# Side-chain changes in a nanobody modelled against archease

The nanobody covered a mixed surface on archease from Candidatus Thermoplasmatota: the N-terminus and the strands that follow it, the end of a helix with its adjoining loop, and loop residues from later in the chain. This surface offered both hydrophobic side chains and exposed backbone groups.

Target sequence: MDYRLFEHTADIGVEAYGSTIEEAFENAAKGMFSIITNGSRIEPKEKRVINLAIDSDEEQVLVDWLSELLYINDVEGLVFGDFKVSIGKEFTGEAWGEKYDREKHGYGTEIKAVTYHMLQIKRNKKGFKIRVLFDI

Starting nanobody sequence: EVQLVESGGGVVQPGGSLRLSCAASGSLSNAIIMYWYRQAAGIERELIATIANSGTTGYVDSVKGRFTISRDNSENTMYLQMNSLRAEDTGLYYCAALLNINGKYKEYWGQGTLVTVSS

Predicted structure:
């Protein structure tokens, strides 16, 4: 199970799952772009790499990860559907996607920001669960 | 307003199969993602399967390899094929859909269909 989406007031969020924290970060990104592309297929035509310093808590690294992807979406018009996250001395995130195409990807929702409201990362016996709400 | 109606529940022996349907009263083309949940007595409702508009699927480990979710937007219907059923699969099964209508998101739920697995 990668993720589900949830509505909260006038905004939308992702609940993402993973057996590892890296997988949960990957799946949070999948959920975020499903909002942007209205659940459409995203072809892995172009790759981008994101490197982040790990000098803050996991929640801030999550926000930074998702926010960098949104920045690339805003500046380059790319949408991403496949991800690989490695967390060691540094954070490295790989993302694969394509140029947004209105006919292919439909009229999804623009995400203005990743919010800190309801933000959580939880560990239990089943693995990791992320909840993140977006400003739309 | 979209209404979701589950069907196909019933009583089945362990090892048996059932196919659940979730029929929508309106178009599912705006359903960004759809879900199957189940609820056993005295337990919180559990998300067990997802299907995105692209056809990408997800399952919890307890049903992976035994259950198959599918959707047919032309018939406004989602399905859950359940094979190799176990007593633990007994419960009320709900379908749900998250629709995006002009940037406004709304989640719709069915009333549930009962599956009983007993020898």
């Amino acid at each position: 199970m990668d993720y589900r989406l949830f509505e909260h007031t006038a905004d939308i969020g992702v609940e993402a799952y993973g057996s590892t924290i890296e997988e949960a970060f990957e799946n949070a990104a999948k959920g975020m772009f499903s909002i942007i592309t209205n659940g459409s297929r995203i072809e892995p035509k172009e790759k981008r790499v994101i490197n982040l310093a790990i000098d803050s808590d996991e929640e801030q690294v999550l926000v930074d990860w998702l926010s960098e992807l949104l920045y690339i979406n805003d500046v380059e018009g790319l949408v991403f559907g496949d991800f690989k996250v490695s967390i060691g001395k540094e954070f490295t995130g790989e993302a694969w996607g394509e140029k947004y195409d209105r006919e292919k990807h439909g009229y999804g929702t623009e995400i203005k920001a990743v919010t800190y409201h309801m933000l959580q990362i939880k560990r239990n016996k089943k693995g990791f669960k992320i909840r993140v709400l977006f400003d739309i | 307003e979209v209404q979701l109606v589950e069907s196909g529940g019933g009583v089945v022996q362990p090892g048996g199969s059932l196919r659940l349907s979730c029929a929508a009263s309106g178009s599912l083309s705006n359903a960004i993602i759809m879900y199957w949940y189940r609820q056993a007595a005295g337990i919180e409702r559990e998300l067990i399967a997802t299907i995105a508009n692209s056809g990408t699927t997800g399952y919890v480990d307890s049903v992976k390899g035994r259950f198959t979710i599918s959707r047919d937007n032309s018939e406004n219907t989602m399905y859950l094929q359940m094979n190799s059923l176990r007593a633990e699969d007994t419960g009320l099964y709900y379908c749900a859909a998250l629709l995006n209508i002009n940037g406004k998101y709304k989640e719709y739920w069915g009333q549930g269909t009962l599956v009983t697995v007993s020898s």

In the starting design, CDR1 lay against target Tyr3, Arg4, Leu5, Ser34 and Asn38. CDR2 met the target loop from Gly39 to Arg41 and, with framework residues, surrounded target Met1, while CDR3 reached target Ile12, Thr109 and Ile136. Numbering is sequential along each chain and follows no antibody scheme.

All structures and effects on binding were computed from a model's assessment of the interface, not measured. Each mutant was made from and compared with the best design up to that point, called the parent.

## G58D

Replacing Gly58 in CDR2 with aspartate was predicted to be beneficial, and this mutant became the parent. Glycine had only grazed target Met1, whereas aspartate packed against it and hydrogen-bonded to the backbone of target Asp2. These gains apparently outweighed the proximity of two negative charges, although contacts also shifted elsewhere, with binder Leu98 reaching target Glu7 and Ile12.

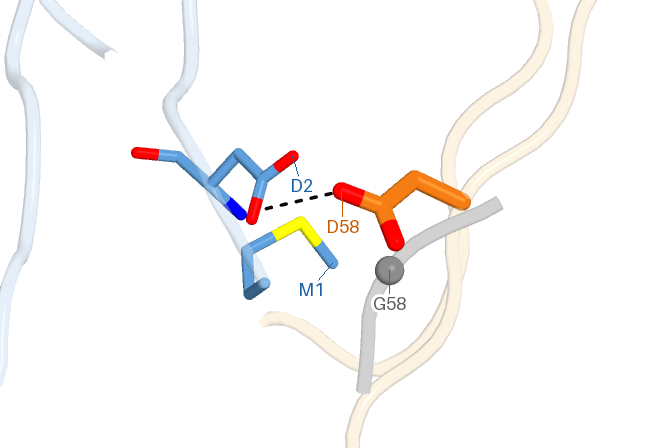
G58D beside target Met1 and Asp2, with the old residue in gray, the new side chain in orange and target residues in blue. Throughout, dashed lines are the polar contacts of just the one model drawn; the discussion ignores those that don't recur across predictions.

## G103V

Computed binding was essentially unchanged by G103V in CDR3, and the parent was retained. Like glycine, valine only skimmed target Ala10 and Ile136, adding a marginal contact with target Thr109. Its extra hydrophobic surface seemed to find little to bury against.

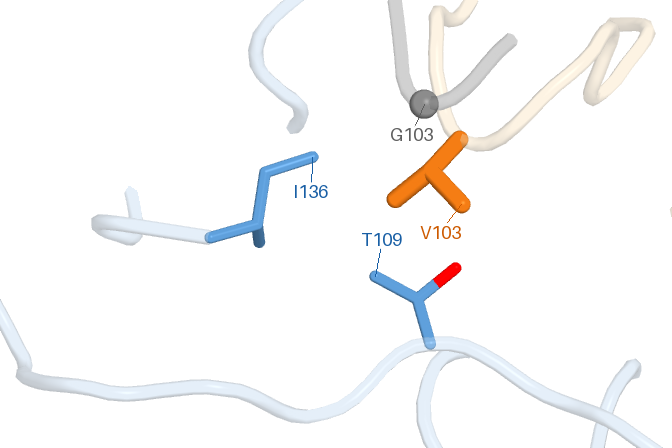
G103V with target Thr109 and Ile136.

## Y35M

The CDR1 mutant Y35M was a poorer predicted binder and was set aside. Tyr35 had rested against target Arg4 and hydrogen-bonded to the backbone of target Leu5. Methionine, which has neither ring nor hydroxyl, made no persistent contact, suggesting that an anchor on this strand had been removed.

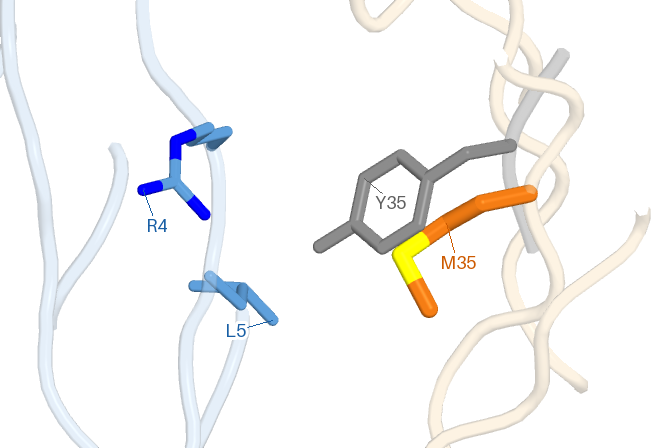
Y35M with target Arg4 and Leu5.

## T56S

T56S in CDR2 was predicted to be neutral and was not carried forward. Threonine had formed a hydrogen bond to the backbone of target Gly39, while serine kept no stable contact despite retaining a hydroxyl. That bond therefore appeared to contribute little.

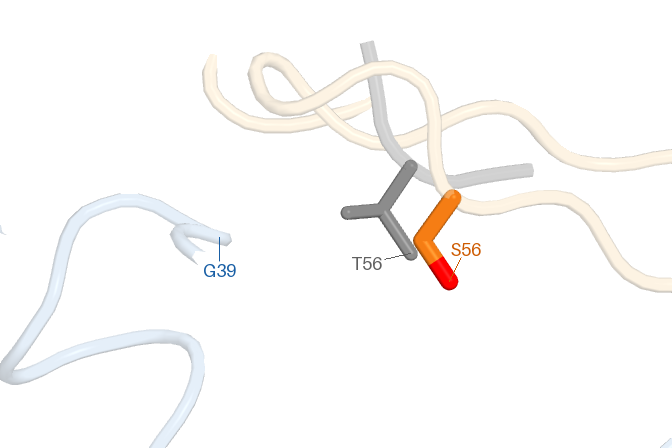
T56S with target Gly39.

## I32N+Y59V

With I32N in CDR1 and Y59V in CDR2, the modelled interaction got weaker, and neither change was kept. Ile32 had loosely bordered several target residues, including Leu5 and Ile35; Asn32 bonded to the backbone of target Ser34 and lay against target Asn38. Binder position 59 only brushed target Met1 before and after. The contacts did not explain the decline, which could not be assigned to either change.

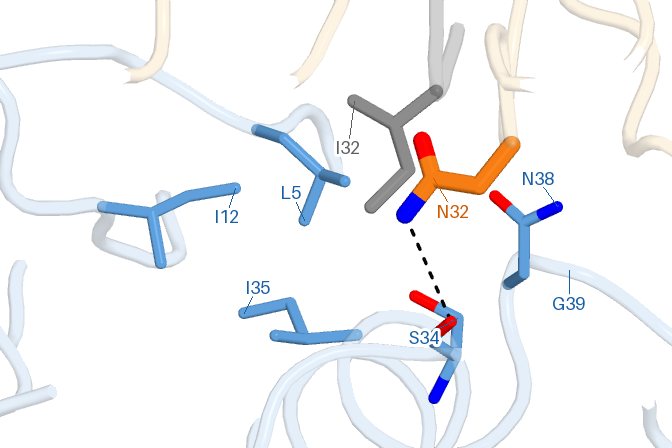
I32N among target Leu5, Ile12, Ser34, Ile35, Asn38 and Gly39.

## A52F

The CDR2 mutant A52F was expected to bind about as well as the parent, which stayed in place. Alanine had scarcely reached target Gly39, whereas phenylalanine pressed against target Tyr3, Leu5, Ser34, Asn38 and Gly39. Binder Asp58 lost its bond to the target Asp2 backbone, so the added packing may have been offset by adjustments elsewhere.

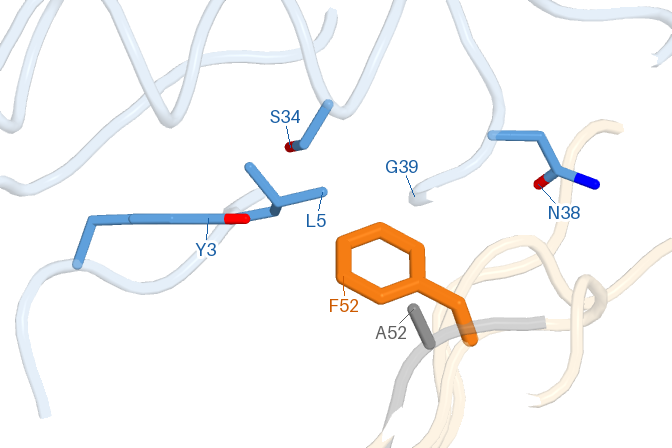
A52F among target Tyr3, Leu5, Ser34, Asn38 and Gly39.

## N53G

Computed binding went down with N53G in CDR2, and the change was dropped. Asparagine had packed against target Asn38, which glycine hardly reached, and the bond from binder Asp58 to target Asp2 disappeared. Lost packing and a more flexible loop may have outweighed a new backbone bond between binder Ser54 and target Asn38.

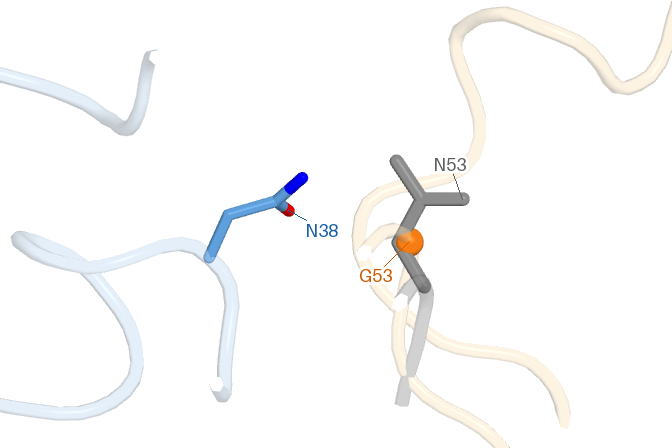
N53G with target Asn38.

## K104A

Shortening Lys104 in CDR3 to alanine left the modelled interaction about as strong, and the parent stood. Lysine had leaned on target Ala10, while alanine made only a glancing contact there. This packing seemed dispensable.

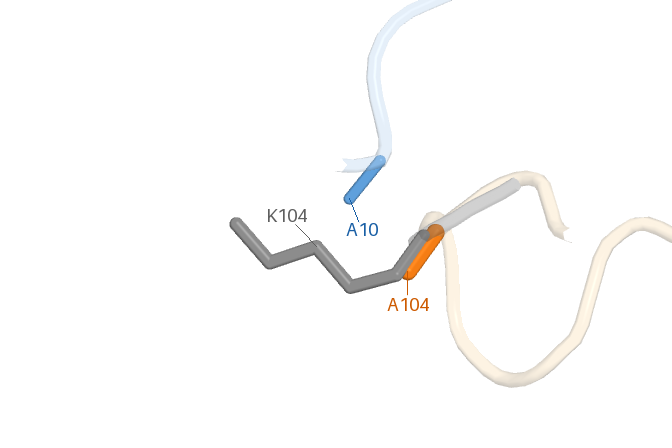
K104A with target Ala10.

## S54T+Y59V

The CDR2 double mutant S54T+Y59V was expected to be a much weaker binder and was discarded. Thr54 kept the serine's bond to the target Gly39 backbone and added packing against target Gly39 and Ser40, while position 59 remained at the fringe of target Met1. Binder Asp58 lost its bond to target Asp2, but A52F had tolerated that loss. The contacts thus left the size of the decline unexplained. Y59V had appeared in both unfavorable pairs, though never alone.

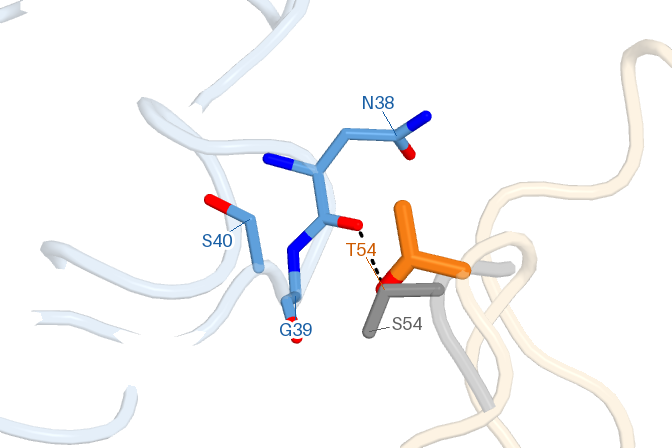
S54T with target Asn38, Gly39 and Ser40.

## Y105F

Y105F in CDR3 gave a better predicted binder, which became the parent with Asp58 retained. Tyrosine had packed against target Ile12, Thr109 and Ile136, with a hydrogen bond to Thr109 and a backbone bond to target Ala10. Phenylalanine gave up those bonds, kept the packing and also reached target Ile35. An isoleucine-rich patch plausibly suited a ring without a hydroxyl, which is costly to remove from water. CDR2 adjusted too, with Asn53 bonding to the target Asn38 backbone.

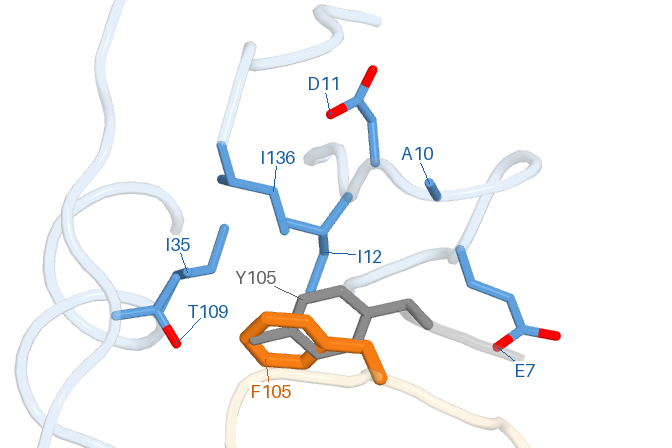
Y105F among target Glu7, Ala10, Asp11, Ile12, Ile35, Thr109 and Ile136.

## I32T+S54G

Computed binding went up when I32T in CDR1 was paired with S54G in CDR2, and both joined Asp58 and Phe105 in the parent. Thr32 preserved the packing against target Asn38 and added a hydrogen bond to it, while binder Asn100 lost its own bond to that residue. Gly54 gave up packing against target Ser40 and Arg41, but kept the backbone pairing with target Gly39 and bonded to Arg41 through its own backbone. Threonine may have suited the polar amide, and glycine may have eased the loop's approach; their contributions were not separated.

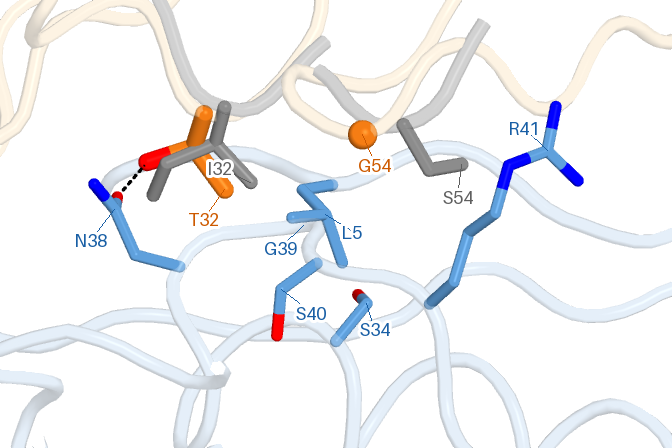
I32T+S54G with target Leu5, Ser34, Asn38, Gly39, Ser40 and Arg41.

## G55M+D58R

G55M+D58R in CDR2 was predicted to be strongly deleterious and was not kept. Met55, like glycine, only skirted target Arg41. Arg58 formed a salt bridge with target Asp2, but lost the aspartate's bond to that residue's backbone and its packing against target Met1, and approached the positive charge of target Lys30. Either this exchange or the loss of flexibility at binder position 55 could have been responsible.

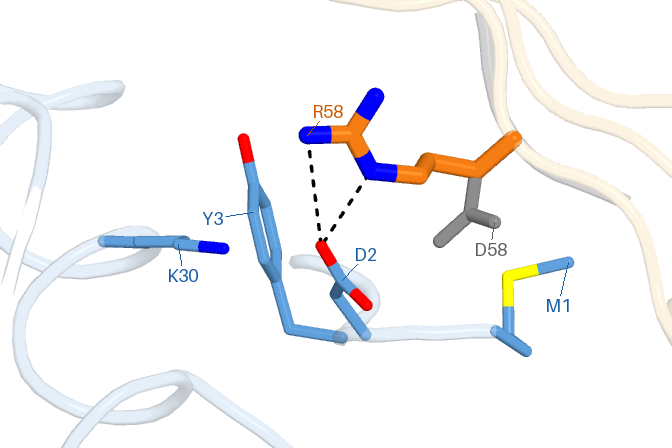
D58R with target Met1, Asp2, Tyr3 and Lys30.

## A52H

The modelled interaction got weaker with A52H in CDR2, so alanine stayed. Histidine kept the contact with target Gly39 and added packing and a hydrogen bond to target Tyr3, while the backbone of binder Lys106 lost its bond to target Glu7. Accommodating a polar ring may have cost more than the new contacts returned.

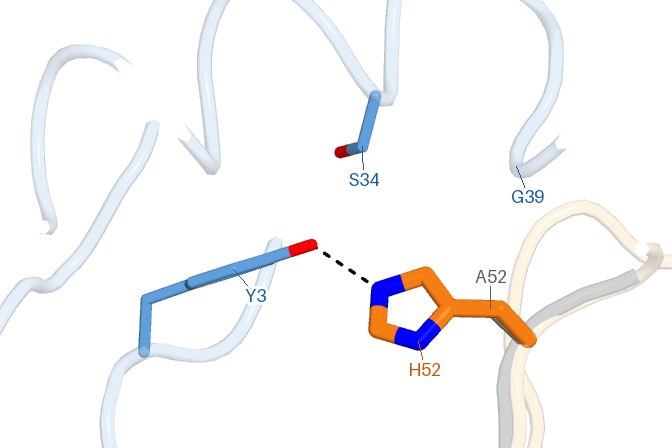
A52H with target Tyr3, Ser34 and Gly39.

## Y35Q

Y35Q in CDR1 produced a far poorer predicted binder and was rejected. Glutamine only grazed target Arg4 and did not reproduce the bond to the target Leu5 backbone; binder Lys106 also lost its bond to target Glu7. Together with Y35M, this suggested that a flexible side chain, polar or not, could not match the tyrosine's reach and shape.

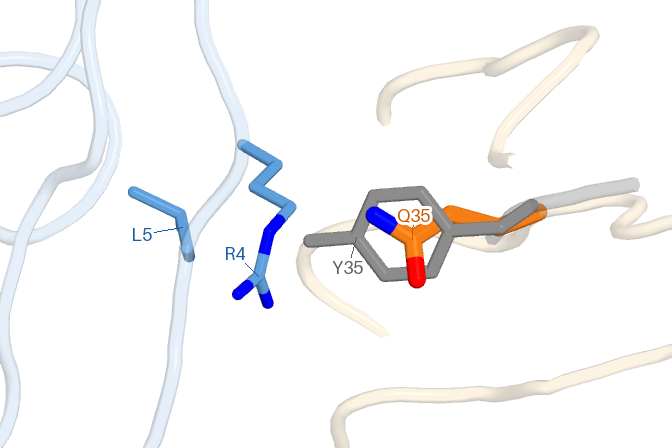
Y35Q with target Arg4 and Leu5.

## T32H+G55D

Combining T32H in CDR1 with G55D in CDR2 sent computed binding sharply down, and the parent was retained. His32 still bonded to target Asn38 and also engaged target Leu5, Ile35 and the Ser34 backbone. Asp55 made no lasting contact, even with target Arg41, which glycine had bordered. Binder Phe105 lost contact with target Ile35, and binder Lys106 its bond to target Glu7. Histidine may have crowded CDR3, or aspartate may have strained CDR2.

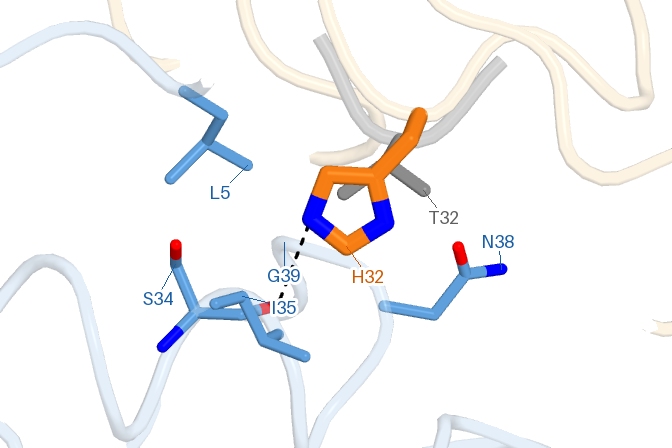
T32H among target Leu5, Ser34, Ile35, Asn38 and Gly39.

## I33L+Y35F

The CDR1 mutant I33L+Y35F was expected to be a far weaker binder and was abandoned. In the parent, Ile33 had packed against target Leu5 while Tyr35 bonded to its backbone. The mutant could not be placed reliably on the target, so its contacts were unknown. Loss of the tyrosine hydroxyl was a plausible cause, but altered branching at position 33 could also have mattered.

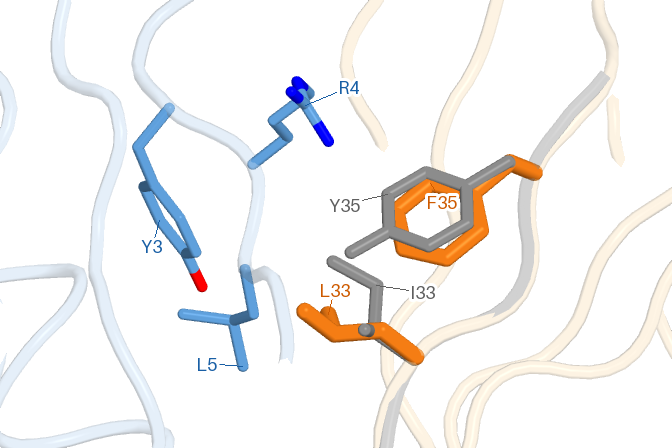
I33L+Y35F laid onto the parent's pose, with target Tyr3, Arg4 and Leu5.

## T32V+A52F

With T32V in CDR1 and A52F in CDR2, the modelled interaction got much weaker, and neither was adopted. Valine, similar to threonine in shape but lacking its hydroxyl, lost the bond and most of the contact with target Asn38. Phe52 again extended beyond target Gly39 to Tyr3, Leu5, Ser34 and Asn38. Although CDR2 gained bonds to the target loop, binder Asn53 lost its hold there and binder Tyr35 no longer packed against target Arg4. The earlier neutrality of A52F cast suspicion on T32V, but that result came from a different parent.

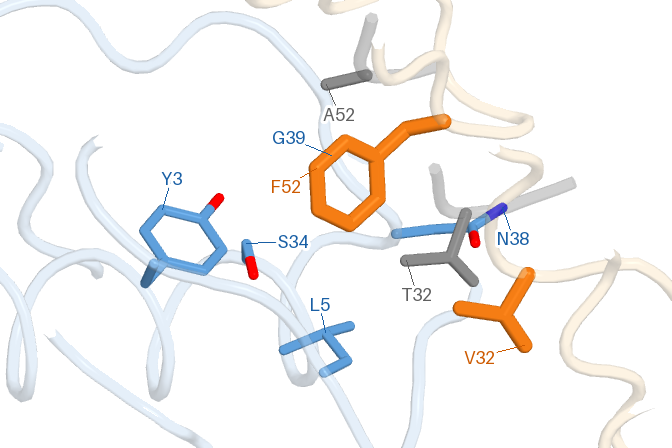
T32V+A52F with target Tyr3, Leu5, Ser34, Asn38 and Gly39.

## I32T+S54G+G58D+Y105F

The best design overall carried I32T+S54G+G58D+Y105F. It was a far better predicted binder than the starting nanobody, and its interface was modelled with confidence.

Final nanobody sequence: EVQLVESGGGVVQPGGSLRLSCAASGSLSNATIMYWYRQAAGIERELIATIANGGTTDYVDSVKGRFTISRDNSENTMYLQMNSLRAEDTGLYYCAALLNINGKFKEYWGQGTLVTVSS

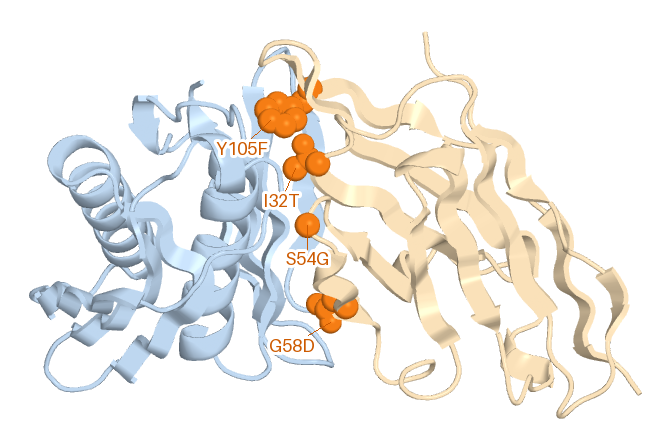
The whole final complex, with the target in pale blue, the binder in pale orange and the side chains that differ from the start as orange spheres.

The predictions favored a binder that engaged the target's exposed backbone and placed a nonpolar ring on its hydrophobic patch. Along the N-terminal stretch, this meant binder Tyr35 against target Arg4 and the Leu5 backbone, with binder Ile33 alongside, and binder Asp58 against target Met1 and the Asp2 backbone. Among target Ile12, Ile35 and Ile136, phenylalanine was preferred to tyrosine at binder position 105. At the target loop from Asn38 to Arg41, the favored binder residues were Asn53 and the small pair Thr32 and Gly54.

The predictions argued against replacing binder Tyr35, removing the Asn53 side chain or placing histidine at position 52. Less certainly, because the changes came in pairs, they disfavored asparagine, histidine or valine at binder position 32, threonine at 54, arginine at 58, valine at 59 and replacement of Gly55. The changes tried at binder positions 56, 103 and 104 made little difference. Larger side chains often added contacts without improving computed binding, so the predictions favored additions that left the main anchors in place.